Scientist: The target is a KH domain-containing protein from a Candidatus Aenigmatarchaeota archaeon.

Target sequence: MKDTVVLTEERAKMLRNKKEWVEKIERLSNCKISLEDQEVTIEGNDPITVLRVKEVFRALNRGFDLNTALYLLDENYFLDIIDVKDYGKSRERQIQLKGRVIGKEGSIKRMIEEKTGTKICVHGKTISIIGRWENLQVARKAIEMLLEGKMHSSVQKFLEQNFVA

Starting binder sequence: GTEEFERALEEVAELLKRVEEAAARKDPKGRREALHLILEAMGVANKAKIRYKELLASSESENAEEYERIIAALEQVIYELRKLMMKFQ

Colleague: All the structures and binding effects here come from computation, not measurement.

Scientist: What does the first trial, R32I/G43W/K53M/R82Y, do to the binder?

Colleague: Predicted binding is much weaker, with no reliable placement on the target. In the starting design, our template, R32 forms salt bridges with the target's E144 and E148, K53 pairs with its E75, and R82 lies against its L51 and F78. Removing those positive charges while crowding tryptophan in near the target's W133 may be too much at once.

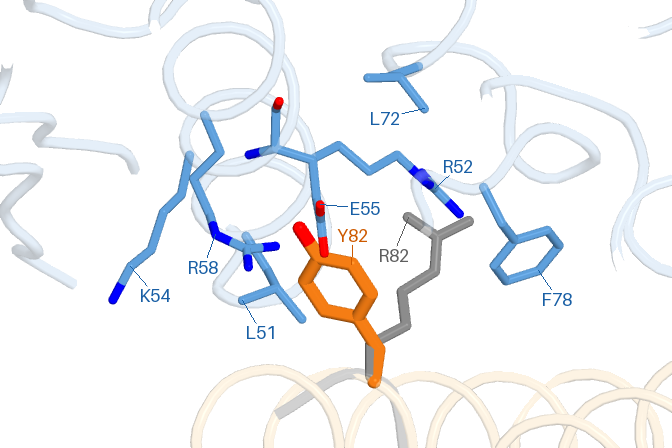
R82Y, overlaid on the template's pose near target L51, R52 and F78, with the old side chain gray, the new one orange and target residues blue. These views use one predicted model apiece and draw its polar contacts as dashes; only those that persist from model to model count as bonds in the text.

Scientist: How about L39M/N46L/K49V/Y79W?

Colleague: It is a poorer predicted binder. M39 trades the target's Q137 for W133 and R140, while L46 keeps the asparagine's neighbors. Valine cannot continue K49's salt bridge to the target's E75. On the binder's third helix, Y79 covers the target's P47, I48 and L51, but tryptophan loses P47. Either loss could contribute.

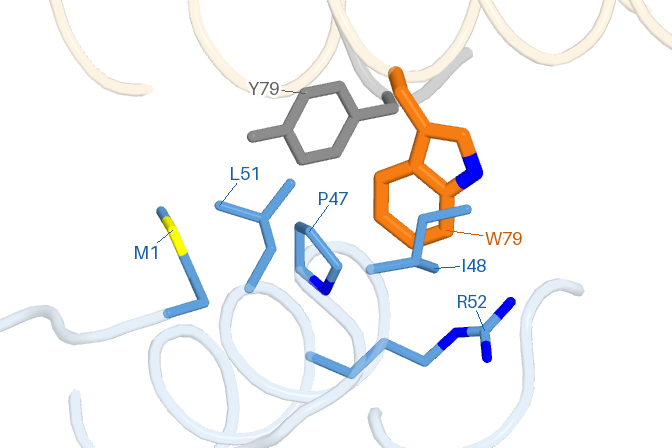
Y79W beside target P47, I48 and L51.

Scientist: And R31N/R32Y/H36V/N46R?

Colleague: That is predicted to be very damaging, and no dependable pose emerges. In the template, R31, R32 and H36 on the second helix engage the target's acidic D86, E144 and E148. The replacements cannot form salt bridges, and valine cannot supply histidine's hydrogen bond to E144, which may explain the result.

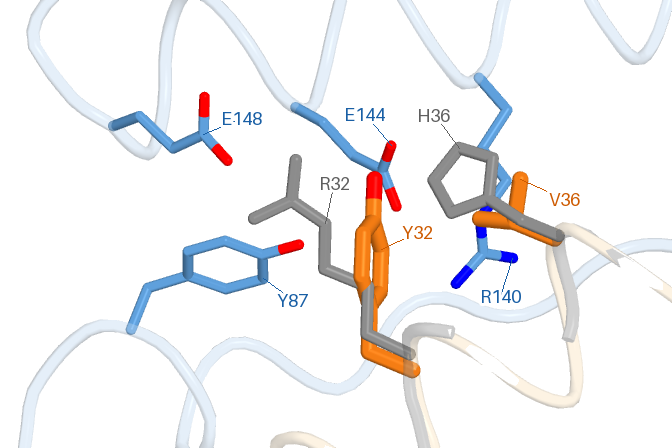
R32Y/H36V, overlaid on the template's pose near target E144 and E148.

Scientist: What happens with R32I/H36R/N46H?

Colleague: Predicted binding is reduced. Positions 32 and 36 leave the target's E144, with I32 now against its L51, E55 and F78, and R36 against its I48. H46 has no consistent partner. Such different neighbors suggest that the binder has relocated, so this says little about each side chain in the original pose.

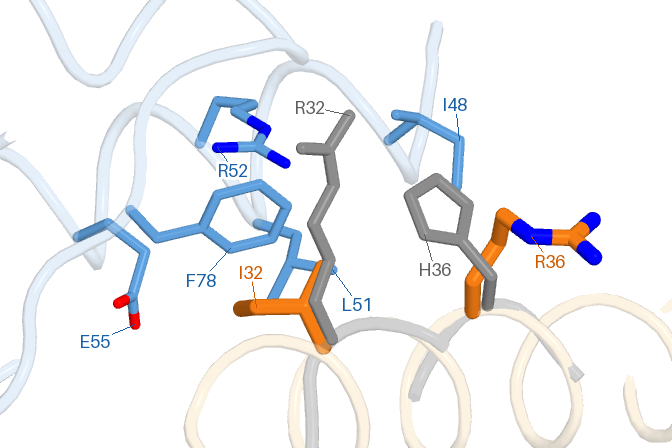
R32I/H36R near target I48, L51, E55 and F78, with the old binder overlaid on the new pose.

Scientist: What about L35K/G43N/M86F?

Colleague: This is a far poorer predicted binder. L35 rested against the target's R140, whereas lysine, which shares that arginine's charge, hydrogen-bonds to the backbone of the target's I81. N43 meets the target's W133, and F86 keeps methionine's neighbors. Binder R32 also loses its salt bridge to the target's E148. These changes don't clearly account for so large a drop.

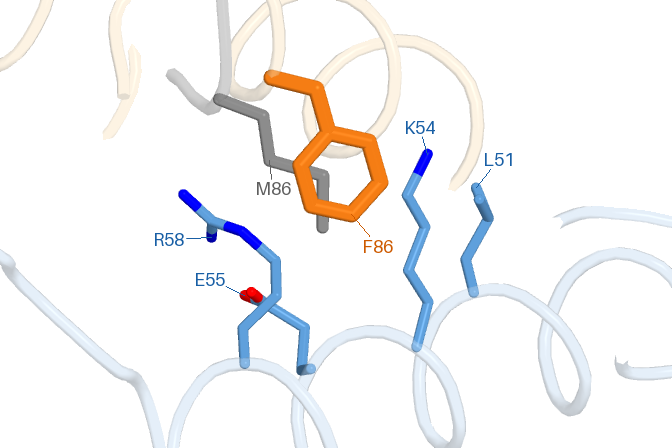
M86F among target L51, K54, E55 and R58.

Scientist: How does R32K/E40Q/K49R/K53Y fare?

Colleague: Predicted binding is sharply reduced, and the binder's position is uncertain. Positions 32 and 49 stay positive, and E40 only grazed the target's Q137. Tyrosine cannot replace K53's salt bridge to the target's E75, but without a trustworthy pose the cause stays unclear.

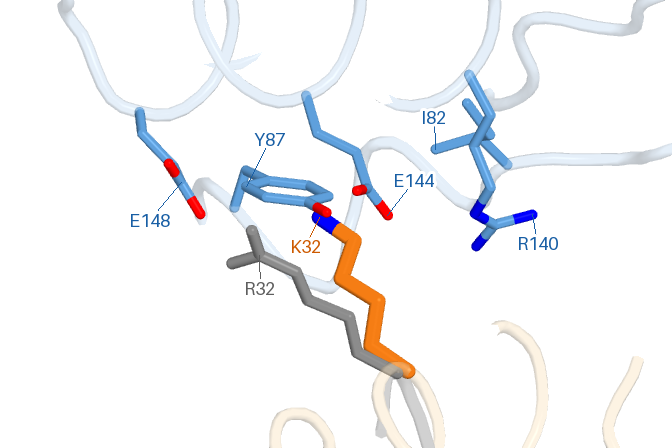
R32K, overlaid on the template's pose near target E144 and E148.

Scientist: Next is M42I/K47Q/I78V.

Colleague: Predicted binding is stronger, and this becomes the template. I42 and V78 still contact the target's F78, and Q47 still lies against its W133. Binder H36 adds a backbone hydrogen bond with the target's Q137. Compact, branched side chains may fit well around the F78 ring, though the partners change too little to reveal which mutation helps.

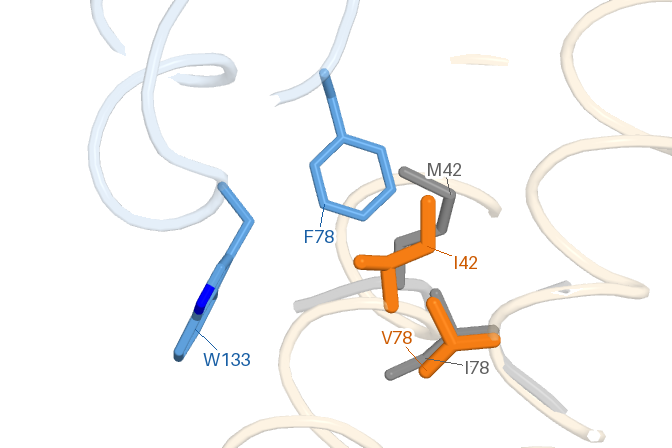
M42I/I78V beside target F78 and W133.

Scientist: From there, what does Q47L/K49V/Y79V/K83A do?

Colleague: It is predicted to be very harmful, leaving no credible pose. Y79 and K83 both covered the target's L51, and their small replacements probably leave that hydrophobic patch poorly filled. The mutations also remove K49's charge beside the target's E75 and Q47's amide beside its W133.

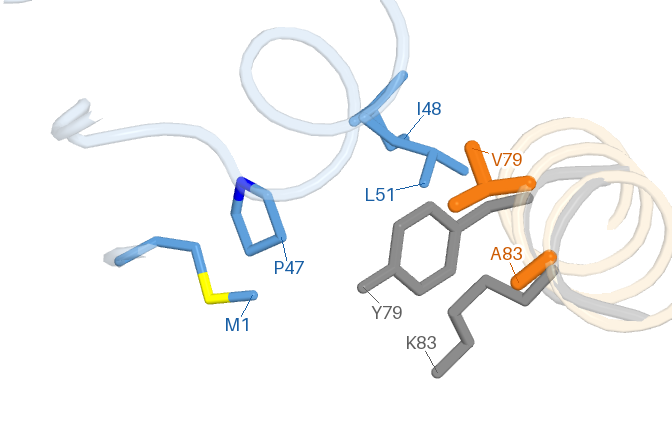
Y79V/K83A, overlaid on the template's pose near target P47, I48 and L51.

Scientist: And R32V/I42Q/K83R?

Colleague: Predicted binding is far weaker, and the binder sits differently. In the template, R32 hydrogen-bonds to the target's Y87 and pairs with its E148, but V32 ends up on its F78. Q42 and R83 lose their predecessors' contacts with the target's F78 and L51. Making a charged site greasy and a greasy site polar plausibly undermines the original arrangement.

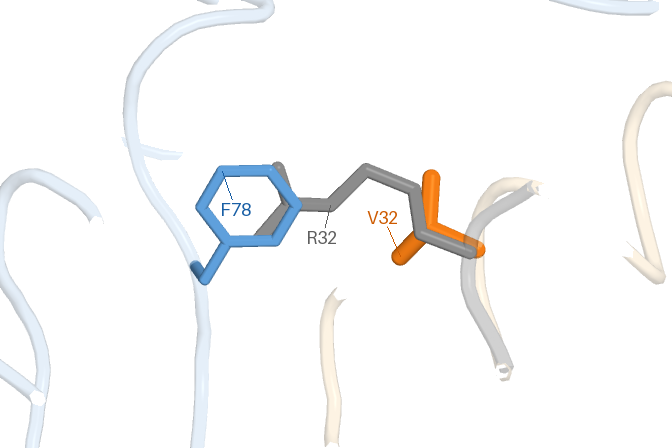
R32V near target F78, with the old binder overlaid on the new pose.

Scientist: What comes of R32H/H36V/L39V/Q89I?

Colleague: The set is predicted to be severely damaging, and no pose can be trusted. Besides replacing R32 and shortening L39 beside the target's Q137, it removes side chains that hydrogen-bond: H36 to the target's E144, and the terminal Q89 to its R58 and D80. Valine and isoleucine cannot satisfy those polar partners.

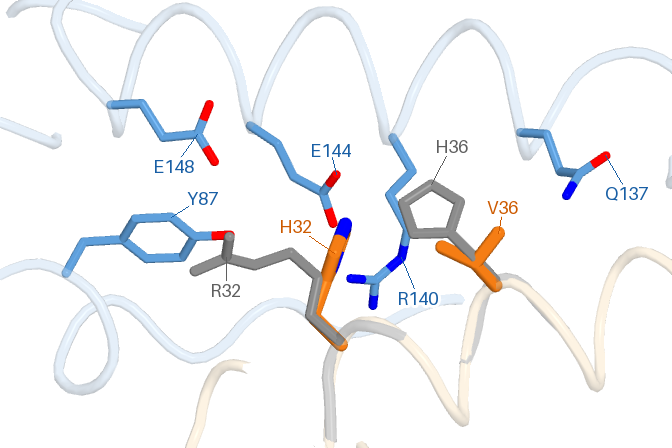
R32H/H36V, overlaid on the template's pose near target Y87, E144 and E148.

Scientist: How about H36R/N46H/R82Q/M85Q?

Colleague: This is a better predicted binder, so it becomes the template. Q82 keeps arginine's contacts with the target's L51 and F78, giving up hydrogen bonds to the target's backbone but no longer placing a positive charge near its R52. H46 moves from the target's W133 to its N76 and F78. R36 and Q85 only brush the surface, losing firmer contacts with the target's E144 and D80. Binder R31 gains a salt bridge to the target's D83, and L39 a backbone hydrogen bond with its W133.

Scientist: Can any one mutation take the credit?

Colleague: No. Relief of repulsion at position 82 is plausible but isn't isolated. H36R and N46H also appeared with R32I in a poorer predicted binder, so context seems to matter.

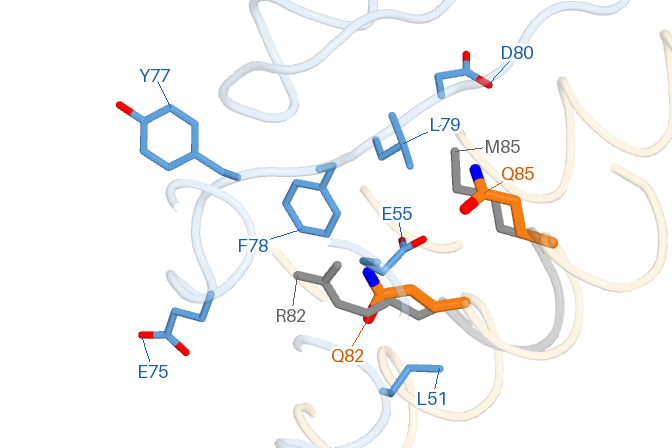
R82Q/M85Q near target L51, E55, F78 and D80.

Scientist: What does R32K/I50V/K53G do?

Colleague: Predicted binding is essentially unchanged, and the template stays. K32 keeps arginine's current neighbors, the target's D86 and Y87, and adds a hydrogen bond to the D86 backbone. V50, like isoleucine, only skims the target's N76. G53 gives up the salt bridge to the target's E75, suggesting that it is dispensable here, unless the other mutations compensate.

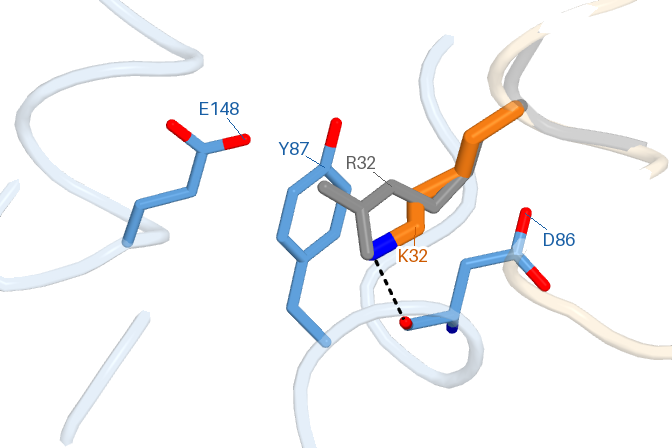
R32K beside target D86 and Y87.

Scientist: And R32H/Y79F/Q82F/M86A?

Colleague: Predicted binding is greatly reduced, and the pose shifts. F79 keeps tyrosine's partners, but F82 leaves the target's F78 for I48 and E55, while staying on L51. Alanine gives up nearly all of M86's contact with the target's L51, K54, E55 and R58. H32 hydrogen-bonds to the target's D83 and D86, while R31 loses its salt bridges to them. Both ends of the interface are disturbed.

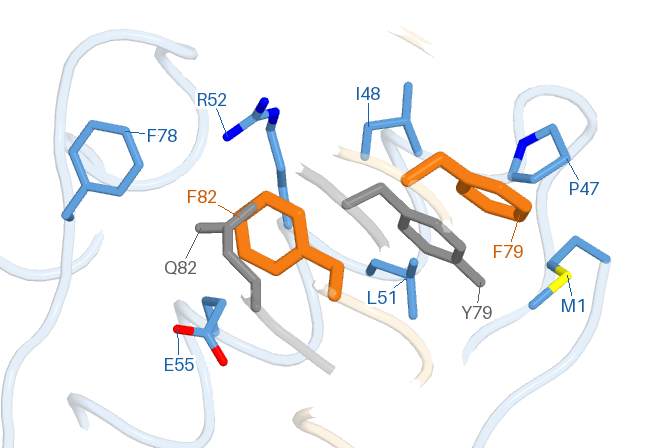
Y79F/Q82F near target P47, I48, L51 and E55.

Scientist: What about R31Q/R32E/K53R?

Colleague: That is predicted to be harmful. R53 preserves the salt bridge to the target's E75, but Q31 loses those to its D83 and D86, and E32 retains only a faint touch on its Y87. The likely trouble is turning a positive pair into a net negative one beside an acidic patch.

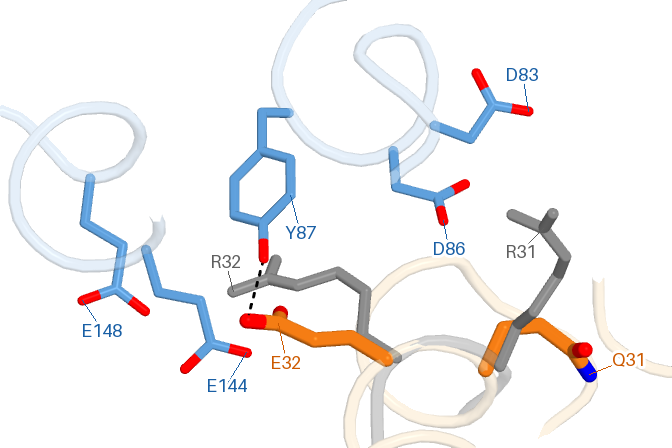
R31Q/R32E near target D83, D86 and Y87.

Scientist: How does R31Q/R32V/K53H compare with the template?

Colleague: It is a much poorer predicted binder, with no settled pose. Both arginines facing the target's D86 are gone again, and mostly neutral histidine is a weak substitute for lysine beside its E75. Charge loss fits, but doesn't explain why the drop exceeds the previous trial's.

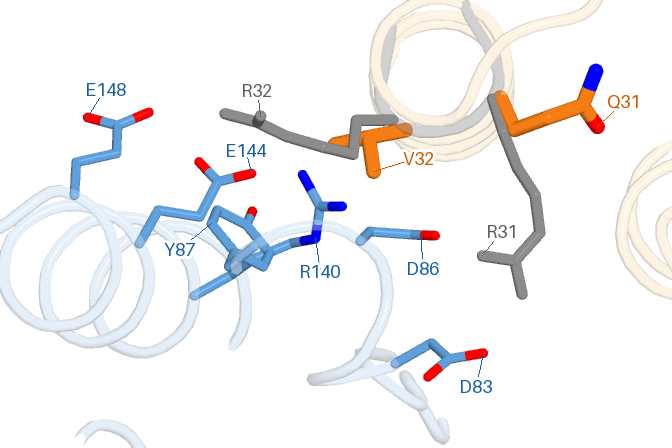
R31Q/R32V, overlaid on the template's pose near target D83, D86 and Y87.

Scientist: And K49R/Y79V/Q89E?

Colleague: Predicted binding is much weaker. R49 keeps the salt bridge to the target's E75 and adds a hydrogen bond to its backbone. E89 pairs with the target's R58 but loses glutamine's hydrogen bond to D80, an acid it could repel. V79 no longer reaches the target's P47. The new polar contacts apparently don't make up for the losses.

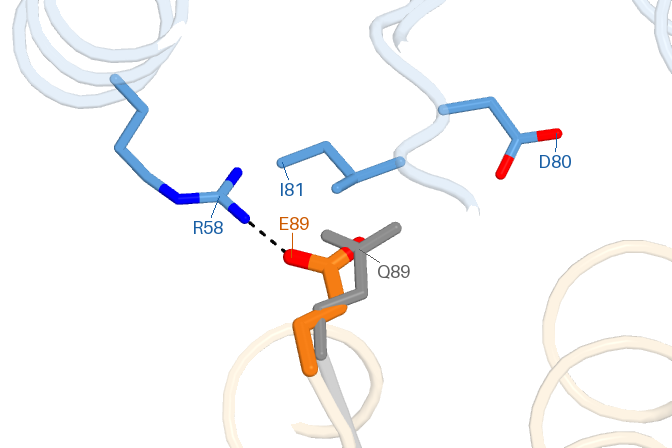
Q89E beside target R58, D80 and I81.

Scientist: What happens with G43S/Q47N/Y79F/Q89M?

Colleague: This is predicted to be highly damaging. S43 hardly meets the target, and the shorter N47 loosens contact with its W133, which also loses the backbone hydrogen bond with binder L39. F79 keeps tyrosine's neighbors. M89 still touches the target's I81 but cannot replace glutamine's hydrogen bonds to its R58 and D80, a possible contributor.

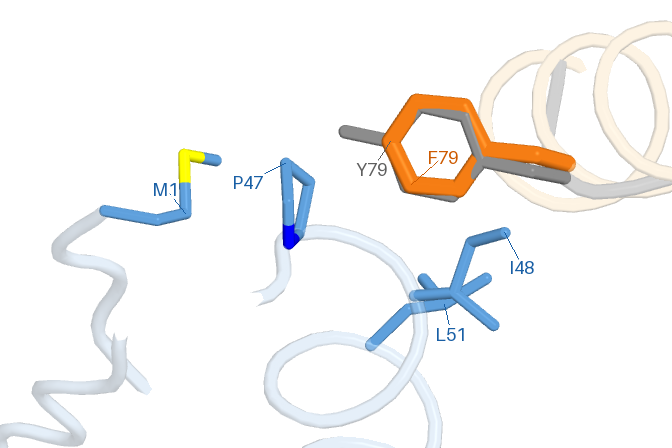
Y79F beside target P47, I48 and L51.

Scientist: Which design is best overall?

Colleague: The one combining M42I/K47Q/I78V with H36R/N46H/R82Q/M85Q. Its predicted binding is far stronger than the starting design's, and its interface is modelled with confidence.

Final sequence: GTEEFERALEEVAELLKRVEEAAARKDPKGRREALRLILEAIGVAHQAKIRYKELLASSESENAEEYERIIAALEQVVYELQKLQMKFQ

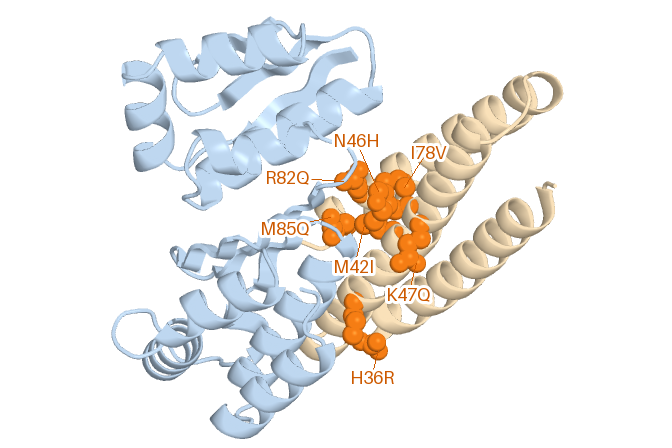
The final complex, with the target pale blue, the binder pale orange and the side chains that differ from the start as orange spheres.

Scientist: So what does this target want from a binder?

Colleague: The predictions favor positive side chains at binder positions 31 and 32, by the target's D83, D86 and Y87, with lysine tolerated at 32 in the final design's setting. They favor K49 against the target's E75, while K53 seems less important. In the middle, I42 and H46 meet the target's F78, and L39 and Q47 its W133.

On the third helix, they favor Y79 over the target's P47, I48 and L51, a neutral Q82 against its L51 and F78, and a long, flexible M86 spanning its L51, K54, E55 and R58. The terminal Q89 suits the target's R58 and D80, since an amide can both accept and donate hydrogen bonds.

They argue against stripping charge from 31 and 32, shrinking 79 or 86, or replacing Q89 with a hydrophobic or acidic residue. Every trial changes several positions, so these preferences remain inferences from combinations.